# An antibody against a Gordonia DUF3263 protein

The surface we are covering is mostly helical. Small alanine and glycine residues lie beside a methionine, a histidine and a tryptophan, with acidic loops around the edge. It belongs to a DUF3263 domain-containing protein from Gordonia, and our binder is an antibody Fv.

The target sequence: MAERVDWSRERGAMLAFAMHWAPYGGGDPEDIWITFGISARTYFLRLQALLNQALPAGVDDDTWRRLQQLCADRLTTDPEVA

The starting design: VH: QVQLVQSGAEVKKPGSSVKVSCKASGGTFGIIPVSWVRQAPGQGLEWMGWIVSAFEYSNYAQKFQGRVIITADESSNTAYMELNSLKSEDTAVYYCAKEAYNPGKKVKFYGYWALGIWGQGTMVTVSS VL: DIVLTQTPLSLPVSLGDQASISCRSSQSLRSKKREQLLHWYLQKPGQSPKLLIYKVSNRFSGVPDRFSGSGSGTDFTLKISRVEAEDLGVYFCSQLNAALRITFGAGTKLELK

Predicted complex (target, then binder):
Amino acid sequence: MAERVDWSRERGAMLAFAMHWAPYGGGDPEDIWITFGISARTYFLRLQALLNQALPAGVDDDTWRRLQQLCADRLTTDPEVA
Amino acid sequence: QVQLVQSGAEVKKPGSSVKVSCKASGGTFGIIPVSWVRQAPGQGLEWMGWIVSAFEYSNYAQKFQGRVIITADESSNTAYMELNSLKSEDTAVYYCAKEAYNPGKKVKFYGYWALGIWGQGTMVTVSS
Amino acid sequence: DIVLTQTPLSLPVSLGDQASISCRSSQSLRSKKREQLLHWYLQKPGQSPKLLIYKVSNRFSGVPDRFSGSGSGTDFTLKISRVEAEDLGVYFCSQLNAALRITFGAGTKLELK
Repeated sequence: MAERVDWSRERGAMLAFAMHWAPYGGGDPEDIWITFGISARTYFLRLQALLNQALPAGVDDDTWRRLQQLCADRLTTDPEVA
Repeated sequence: QVQLVQSGAEVKKPGSSVKVSCKASGGTFGIIPVSWVRQAPGQGLEWMGWIVSAFEYSNYAQKFQGRVIITADESSNTAYMELNSLKSEDTAVYYCAKEAYNPGKKVKFYGYWALGIWGQGTMVTVSS
Repeated sequence: DIVLTQTPLSLPVSLGDQASISCRSSQSLRSKKREQLLHWYLQKPGQSPKLLIYKVSNRFSGVPDRFSGSGSGTDFTLKISRVEAEDLGVYFCSQLNAALRITFGAGTKLELK
């Protein structure tokens, strides 16, 4: 069992990953597994929870909204995640 | 475009620490990662890690995990790299660098991590 | 981590020559969805590195069209059609992997014969 990572650091890691891969759909299941050791479904559920929190300073509303939409789309329409 | 200005050269003793600053002028860091890359005399480039200041998240190269701390201060548009437990092998020029926009393209998410903007470098010399 | 191997390590040329530099990765950079994030830099003596080519074949702003990049998978090439004095220096390839980690090749020194 891997040591539990501080949620704040895991939050930053997940957001950075999502931001970088957003132009390519937000992350493939293999890349998510290699990076985080979790399923794509678990990743996007956790990401969705993060994206429902307050917008961080330094991130514009349009960028945040686009991540929210990407995450929702992956969870609802992508057979690799659903 | 953003310019990156680094702190001045430092001479350090083995076992001590160094903290190099990298100030952005003409823009902000935000969601754009700032990377730290070093180059020992006569050697190649070695990536140390990056930070995304908006997310307060740093990712480090395996070699430096446990010795490097990369931080940022959004209010001053400054990133920092601290390297601990210095050895003579850490003598190098330390650069900060970040992605620049691809001219002629519409605004996009960042994503290529092609380091188009580099600081001037900070020489750190570790000697007795 | 992905290892990038550059050849040759030193490339002596005369001005006006064509030059070709190889970068080989230890793993394929191909993906179903992701573009290959393989970049090229030039570092002239006493200067910071400068970006030349991003995403295999795209010239960065201000880079002359005598520079071209090509390749796919594990094999990538930077070509200079006619070497000029300002092209002398050390060329590095780099890559970004899925976990957002960067590695560089060891460099190729382009120098006068």

Nothing here is measured in an assay: the structures and all effects on binding are a model's predictions. H: and L: mark the antibody's heavy and light chains, each numbered sequentially, and residues without a prefix are the target's. We compare each variant with the current lead, which at first is the starting design.

## The heavy-chain loops and the central helix

We begin in CDR-H3 with H:W113V, which leaves predicted binding about level. The tryptophan lies against His20 and hydrogen-bonds to it, while valine makes no lasting contact. L:Glu35 also loses its bond to Tyr24. These interactions appear dispensable here, but with nothing gained we keep the starting design.

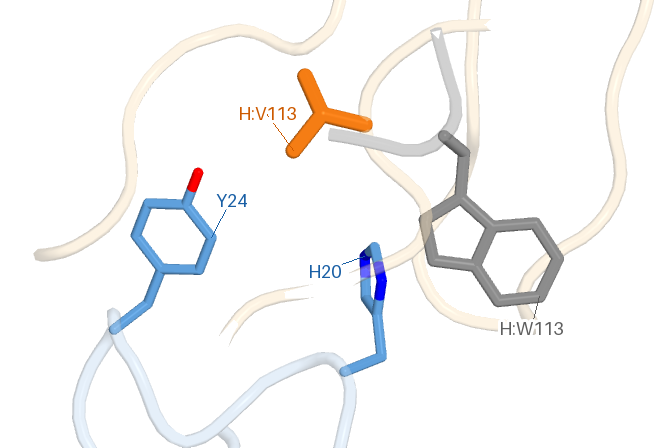
H:W113V near His20 and Tyr24, with the old side chain gray, the new one orange and target residues blue. Dashes in these pictures mark polar contacts in a single prediction; the discussion ignores those that don't recur across predictions.

H:F55Y + H:Y110K is a far poorer predicted binder. In the current lead, H:Phe55 covers Leu15, Ala16, Met19 and Val59, and H:Tyr110 meets Met19, His20 and the Ala16 backbone. The variant cannot be placed reliably. A hydroxyl or a charge may be unwelcome on this greasy patch, though we cannot separate the two.

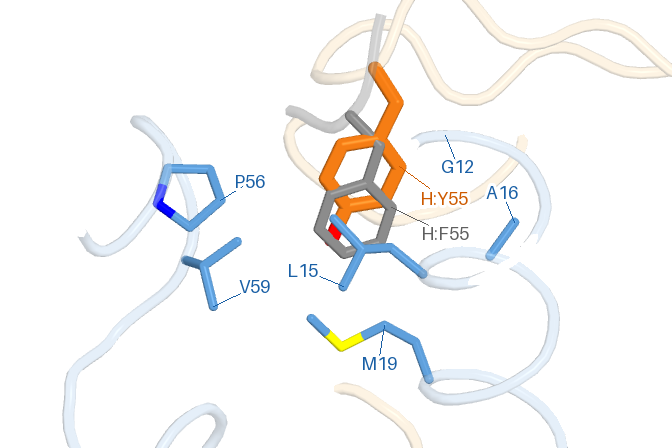
H:F55Y with Leu15, Ala16, Met19 and Val59.

With H:F55L, predicted binding is essentially unchanged, and so is the current lead. Leucine gives up Val59 but keeps Leu15, Ala16 and Met19, and the light chain picks up contacts elsewhere. This CDR-H2 position seems content with a hydrophobic side chain, aromatic or not.

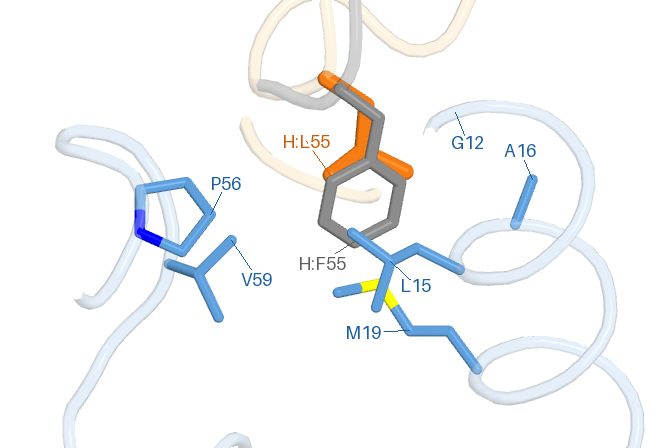
H:F55L beside Leu15, Ala16, Met19 and Val59.

H:Y57S + L:E35T gives a poorer predicted binder. H:Tyr57 lies along Arg9, Gly12 and Ala13; serine bonds to the Ala13 backbone but misses Arg9. In CDR-L1, threonine still touches Tyr24, without glutamate's hydrogen bond. Either shortening could be responsible.

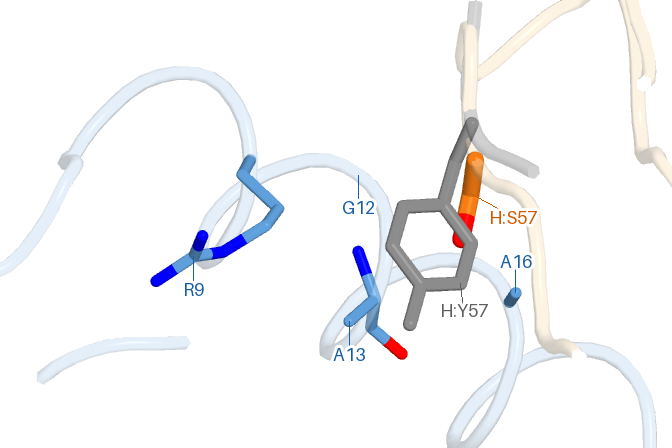
H:Y57S with Arg9, Gly12, Ala13 and Ala16.

H:Y112R is also a poorer predicted binder. The CDR-H3 tyrosine only brushes His20 and Tyr24, and arginine brushes His20 alone. Such faint contacts explain little; perhaps the ring supports the loop's shape.

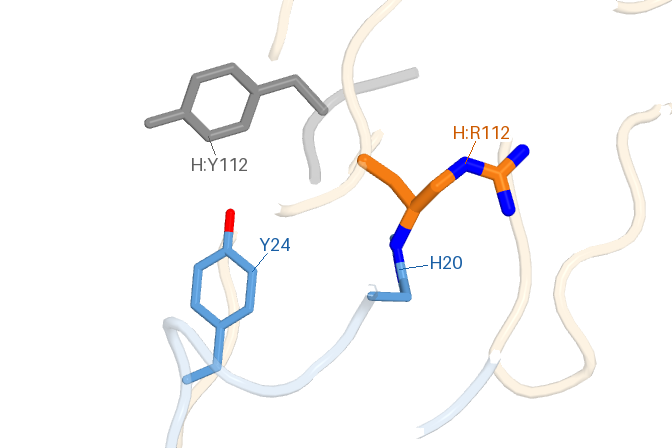
H:Y112R near His20 and Tyr24.

## The light chain and the acidic edge

L:K33S is a better predicted binder and becomes the current lead. The CDR-L1 lysine forms a salt bridge with Asp28, whereas serine hydrogen-bonds to that residue through both side chain and backbone. An exposed salt bridge competes with water and ties down a flexible side chain, so a short polar grip may cost less.

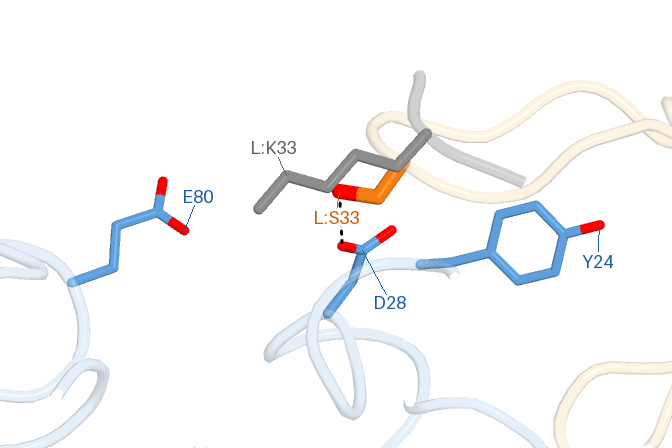
L:K33S with Tyr24, Asp28 and Glu80.

Combining H:Y110V + L:R34Y + L:A98R yields a poorer predicted binder. Valine reaches Met19, where H:Tyr110 now only grazes His20 and Pro23. L:Tyr34 meets Trp21 and Tyr24 but gives up arginine's salt bridge to Asp31. In CDR-L3, L:Arg98 bridges to Asp28 and Asp31, while the backbone bonds from this position to Trp21 and from L:Ser33 to Asp28 disappear. The new charge pairs apparently cannot offset the losses.

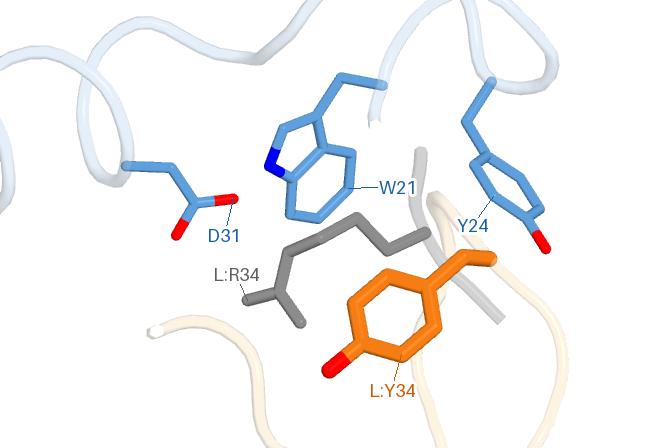
L:R34Y with Trp21, Tyr24 and Asp31.

## Around Met19 and the neighboring loops

H:I31S + H:K108Y + H:Y110F makes a better predicted binder, and all three edits carry forward. In CDR-H1, serine loosens isoleucine's hold on Met19 and Val59. H:Tyr108 makes a backbone hydrogen bond to Thr63, where lysine had no stable contact. H:Phe110 settles onto Ala16, Met19 and His20, bonding backbone to backbone with Met19. A better seated CDR-H3 is a plausible explanation, although no edit is isolated.

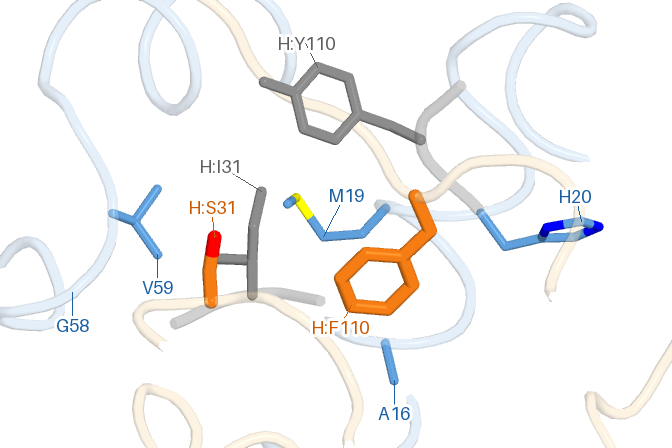
H:Y110F and H:I31S with Ala16, Met19, His20, Gly58 and Val59.

H:Y57W turns out to be a far poorer predicted binder. Tryptophan leaves Arg9 and Ala13 for Leu15, Ala16 and Met19, the area H:Phe55 covers. H:Phe55 loses Ala16, and the backbone bonds from H:Ser58 to Arg9 and H:Tyr108 to Thr63 go too. The larger ring seems to crowd its neighbors.

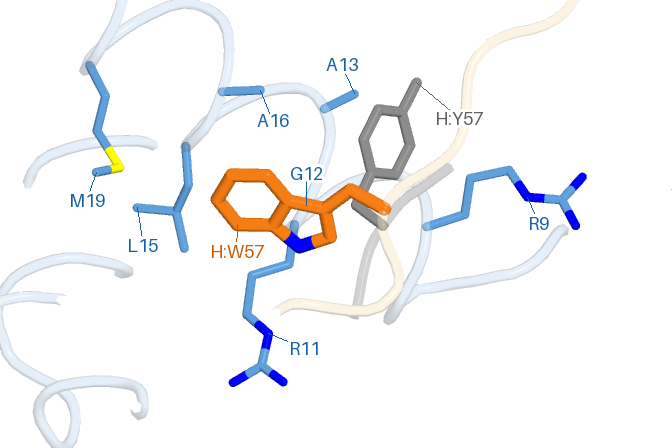
H:Y57W along the helix from Arg9 to Met19.

H:A54L + L:L96G is likewise a much poorer predicted binder. H:Leu54 adds Val59 to alanine's contact with Gly58, and L:Gly96, like the leucine before it, only skims the His20 area. CDR-L1 gains bonds, but L:Ala98 loses Trp21 and Asp31, and L:Ala99 loses Thr35. The glycine may loosen CDR-L3, or the added bulk may shift the antibody.

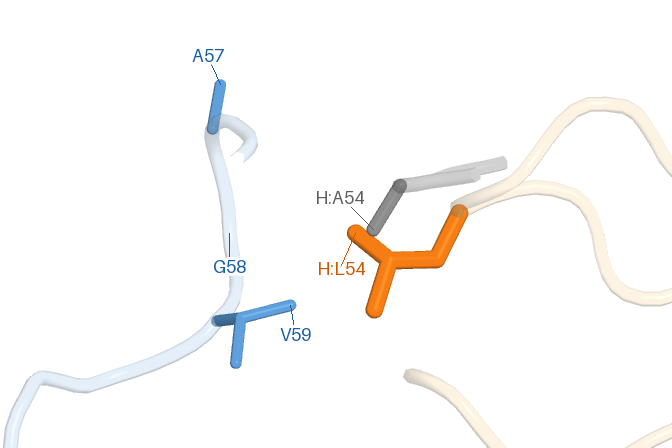
H:A54L beside Ala57, Gly58 and Val59.

From L:R34P + L:A99P we get a far poorer predicted binder. L:Arg34 rests against His20, Trp21 and Tyr24; proline holds none of them. L:Pro99 retains only a trace of the Thr35 contact, and the bonds from L:Ser33 to Asp28 and L:Ala98 to Trp21 vanish. Proline restricts the backbone and may distort either loop.

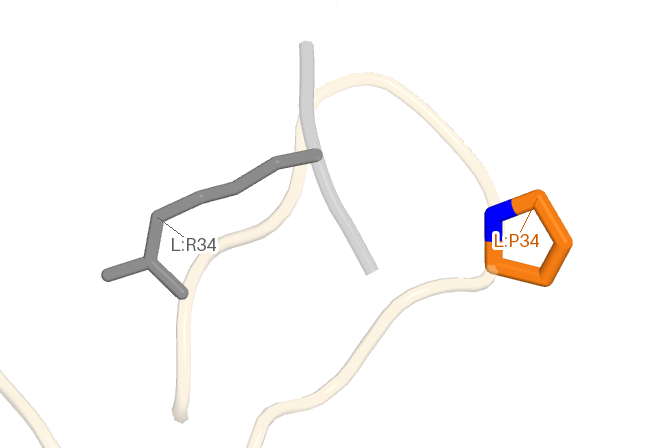
L:R34P, with the old binder overlaid on the new pose and no target residue near enough to draw.

H:F109M, on its own, is a far poorer predicted binder. The phenylalanine spans Met19, Ala22, Pro23, Thr63, Arg66 and Leu67, while methionine keeps only Met19. Next door, H:Phe110 loses Ala16 and its backbone bond. Hydrophobicity alone seems insufficient: this site between helices appears to need a broad, rigid ring.

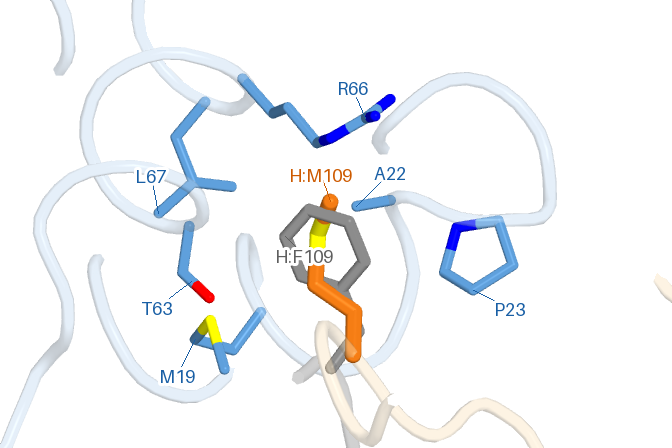
H:F109M among Met19, Ala22, Pro23, Thr63, Arg66 and Leu67.

In CDR-H2, H:A54Y + H:Y57M + H:S58R produces a much poorer predicted binder. The original residues meet Gly58 and the stretch from Arg9 to Ala13, but the variant has no trustworthy placement, so its contacts are unknown. Crowding at Gly58, loss of the tyrosine ring and repulsion from Arg9 are all possibilities.

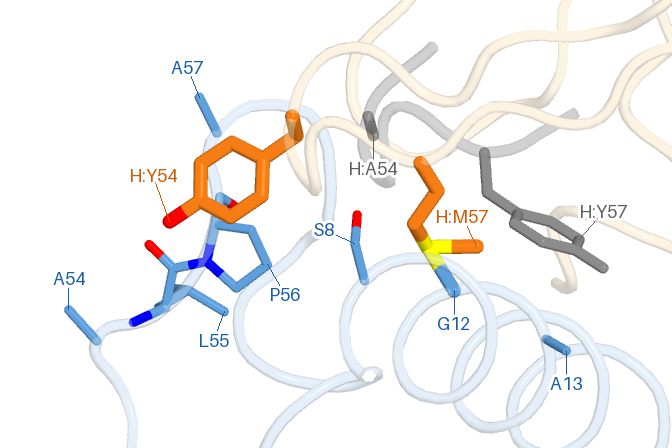
H:Y57M and H:A54Y near the target's Gly12, Ala13, Pro56 and Ala57.

## The CDR-H3 flanks and the His20 region

H:K106Y + H:Y112D + L:L96F is a poorer predicted binder. H:Tyr106 grazes Asp60 just as lysine does, and H:Asp112 loses the light touch on Tyr24. L:Phe96 engages His20 more fully than leucine, but L:Ala98 trades its Trp21 bond for one to Thr35, which L:Ala99 releases. Either that rearrangement or the missing H:Tyr112 ring may matter.

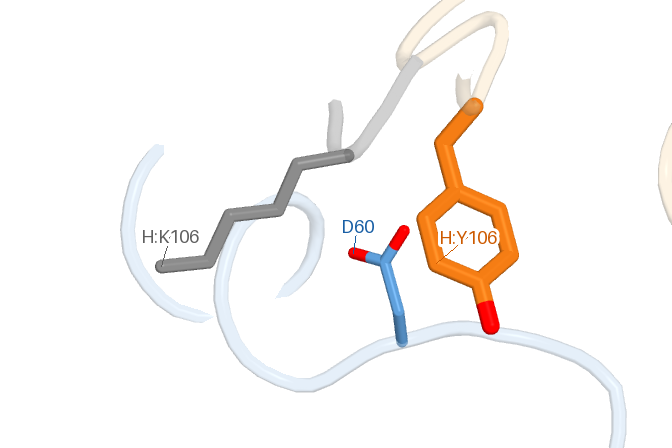
H:K106Y near Asp60, with the old binder overlaid on the new pose.

With H:S31A + L:L37Y + L:L100I, we have a far poorer predicted binder. H:Ala31 stays as marginal as serine. L:Tyr37 goes beyond leucine's faint His20 contact and hydrogen-bonds to Tyr24, but L:Arg34 loses Tyr24. L:Ile100 keeps His20 and drops Ala16. The new ring may displace a useful neighbor, though the contacts hardly explain so large a fall.

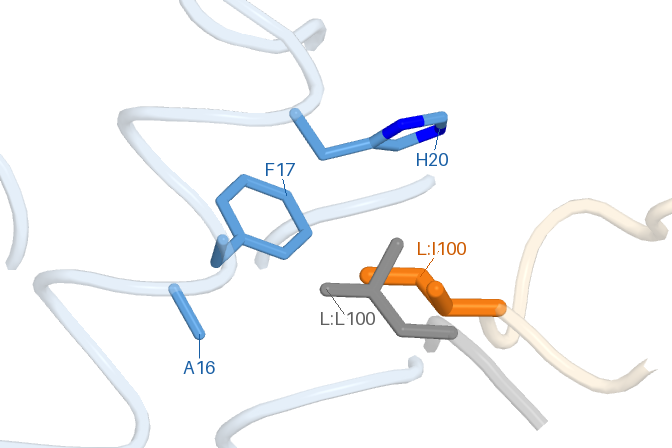
L:L100I with Ala16, Phe17 and His20.

H:V107Y + H:G116D is a better predicted binder, and we adopt both edits. Valine touches Asp62, Thr63 and Arg66; tyrosine lies against Asp62 and Arg66, a charged surface that may suit its polar ring. Neither glycine nor aspartate at H:116 holds the target, so any contribution is presumably indirect. L:Arg34 also gains a hydrogen bond to His20. We cannot divide the credit.

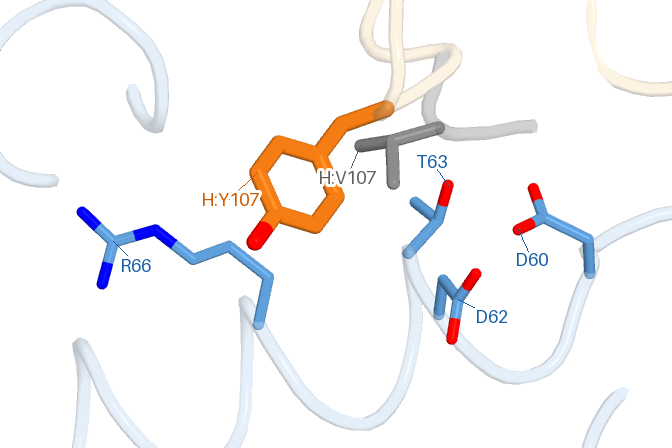
H:V107Y with Asp60, Asp62, Thr63 and Arg66.

H:N102D + H:P103E makes no appreciable difference to predicted binding, and the current lead stays. Neither CDR-H3 position engages the target before or after, which probably explains why the added negative charge is tolerated.

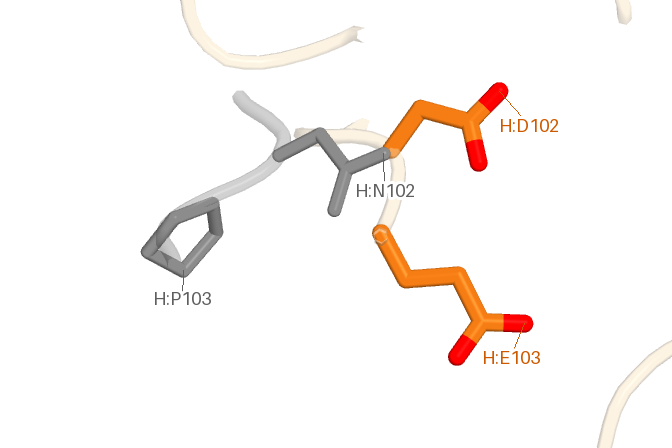
H:N102D and H:P103E, with no target residue near enough to draw.

## The whole interface

The best design carries H:I31S + H:V107Y + H:K108Y + H:Y110F + H:G116D + L:K33S. It is a far better predicted binder than the start, and its interface is modelled with confidence.

Its sequence: VH: QVQLVQSGAEVKKPGSSVKVSCKASGGTFGSIPVSWVRQAPGQGLEWMGWIVSAFEYSNYAQKFQGRVIITADESSNTAYMELNSLKSEDTAVYYCAKEAYNPGKKYYFFGYWALDIWGQGTMVTVSS VL: DIVLTQTPLSLPVSLGDQASISCRSSQSLRSKSREQLLHWYLQKPGQSPKLLIYKVSNRFSGVPDRFSGSGSGTDFTLKISRVEAEDLGVYFCSQLNAALRITFGAGTKLELK

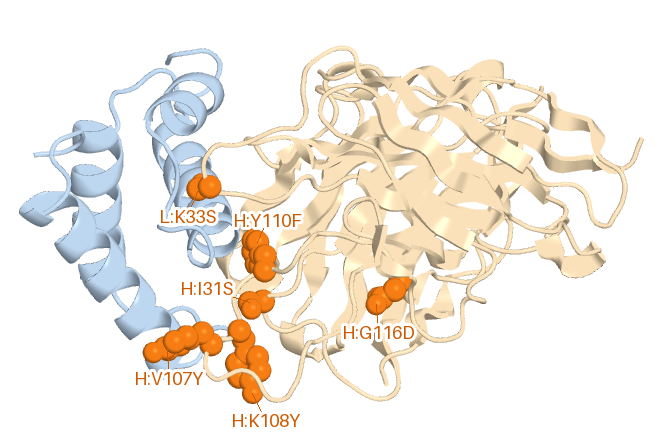
The final complex, with the target pale blue, the binder pale orange and side chains that differ from the start as orange spheres.

So what does this target want? The predictions favor hydrophobic coverage around Ala16 and Met19. The clearest case is phenylalanine at H:109, reaching across to Thr63, Arg66 and Leu67. H:55 accepts phenylalanine or leucine, and tyrosine fits H:57, along Arg9, Gly12 and Ala13. Phenylalanine at H:110 and tyrosines at H:107 and H:108 belong to the favored design, though each arrives alongside other edits.

At the acidic edge, the predictions prefer serine to lysine at L:33, facing Asp28. They also support, less directly, keeping L:Arg34 against His20, Trp21 and Tyr24, and L:Ala98 with its backbone bond to Trp21.

They disfavor tryptophan at H:57, methionine at H:109 and arginine at H:112. Combined edits add caution about bulk at H:54, charge at H:110, and proline or glycine in the contacting light-chain loops. Above all, they favor new contacts that leave the neighboring ones in place.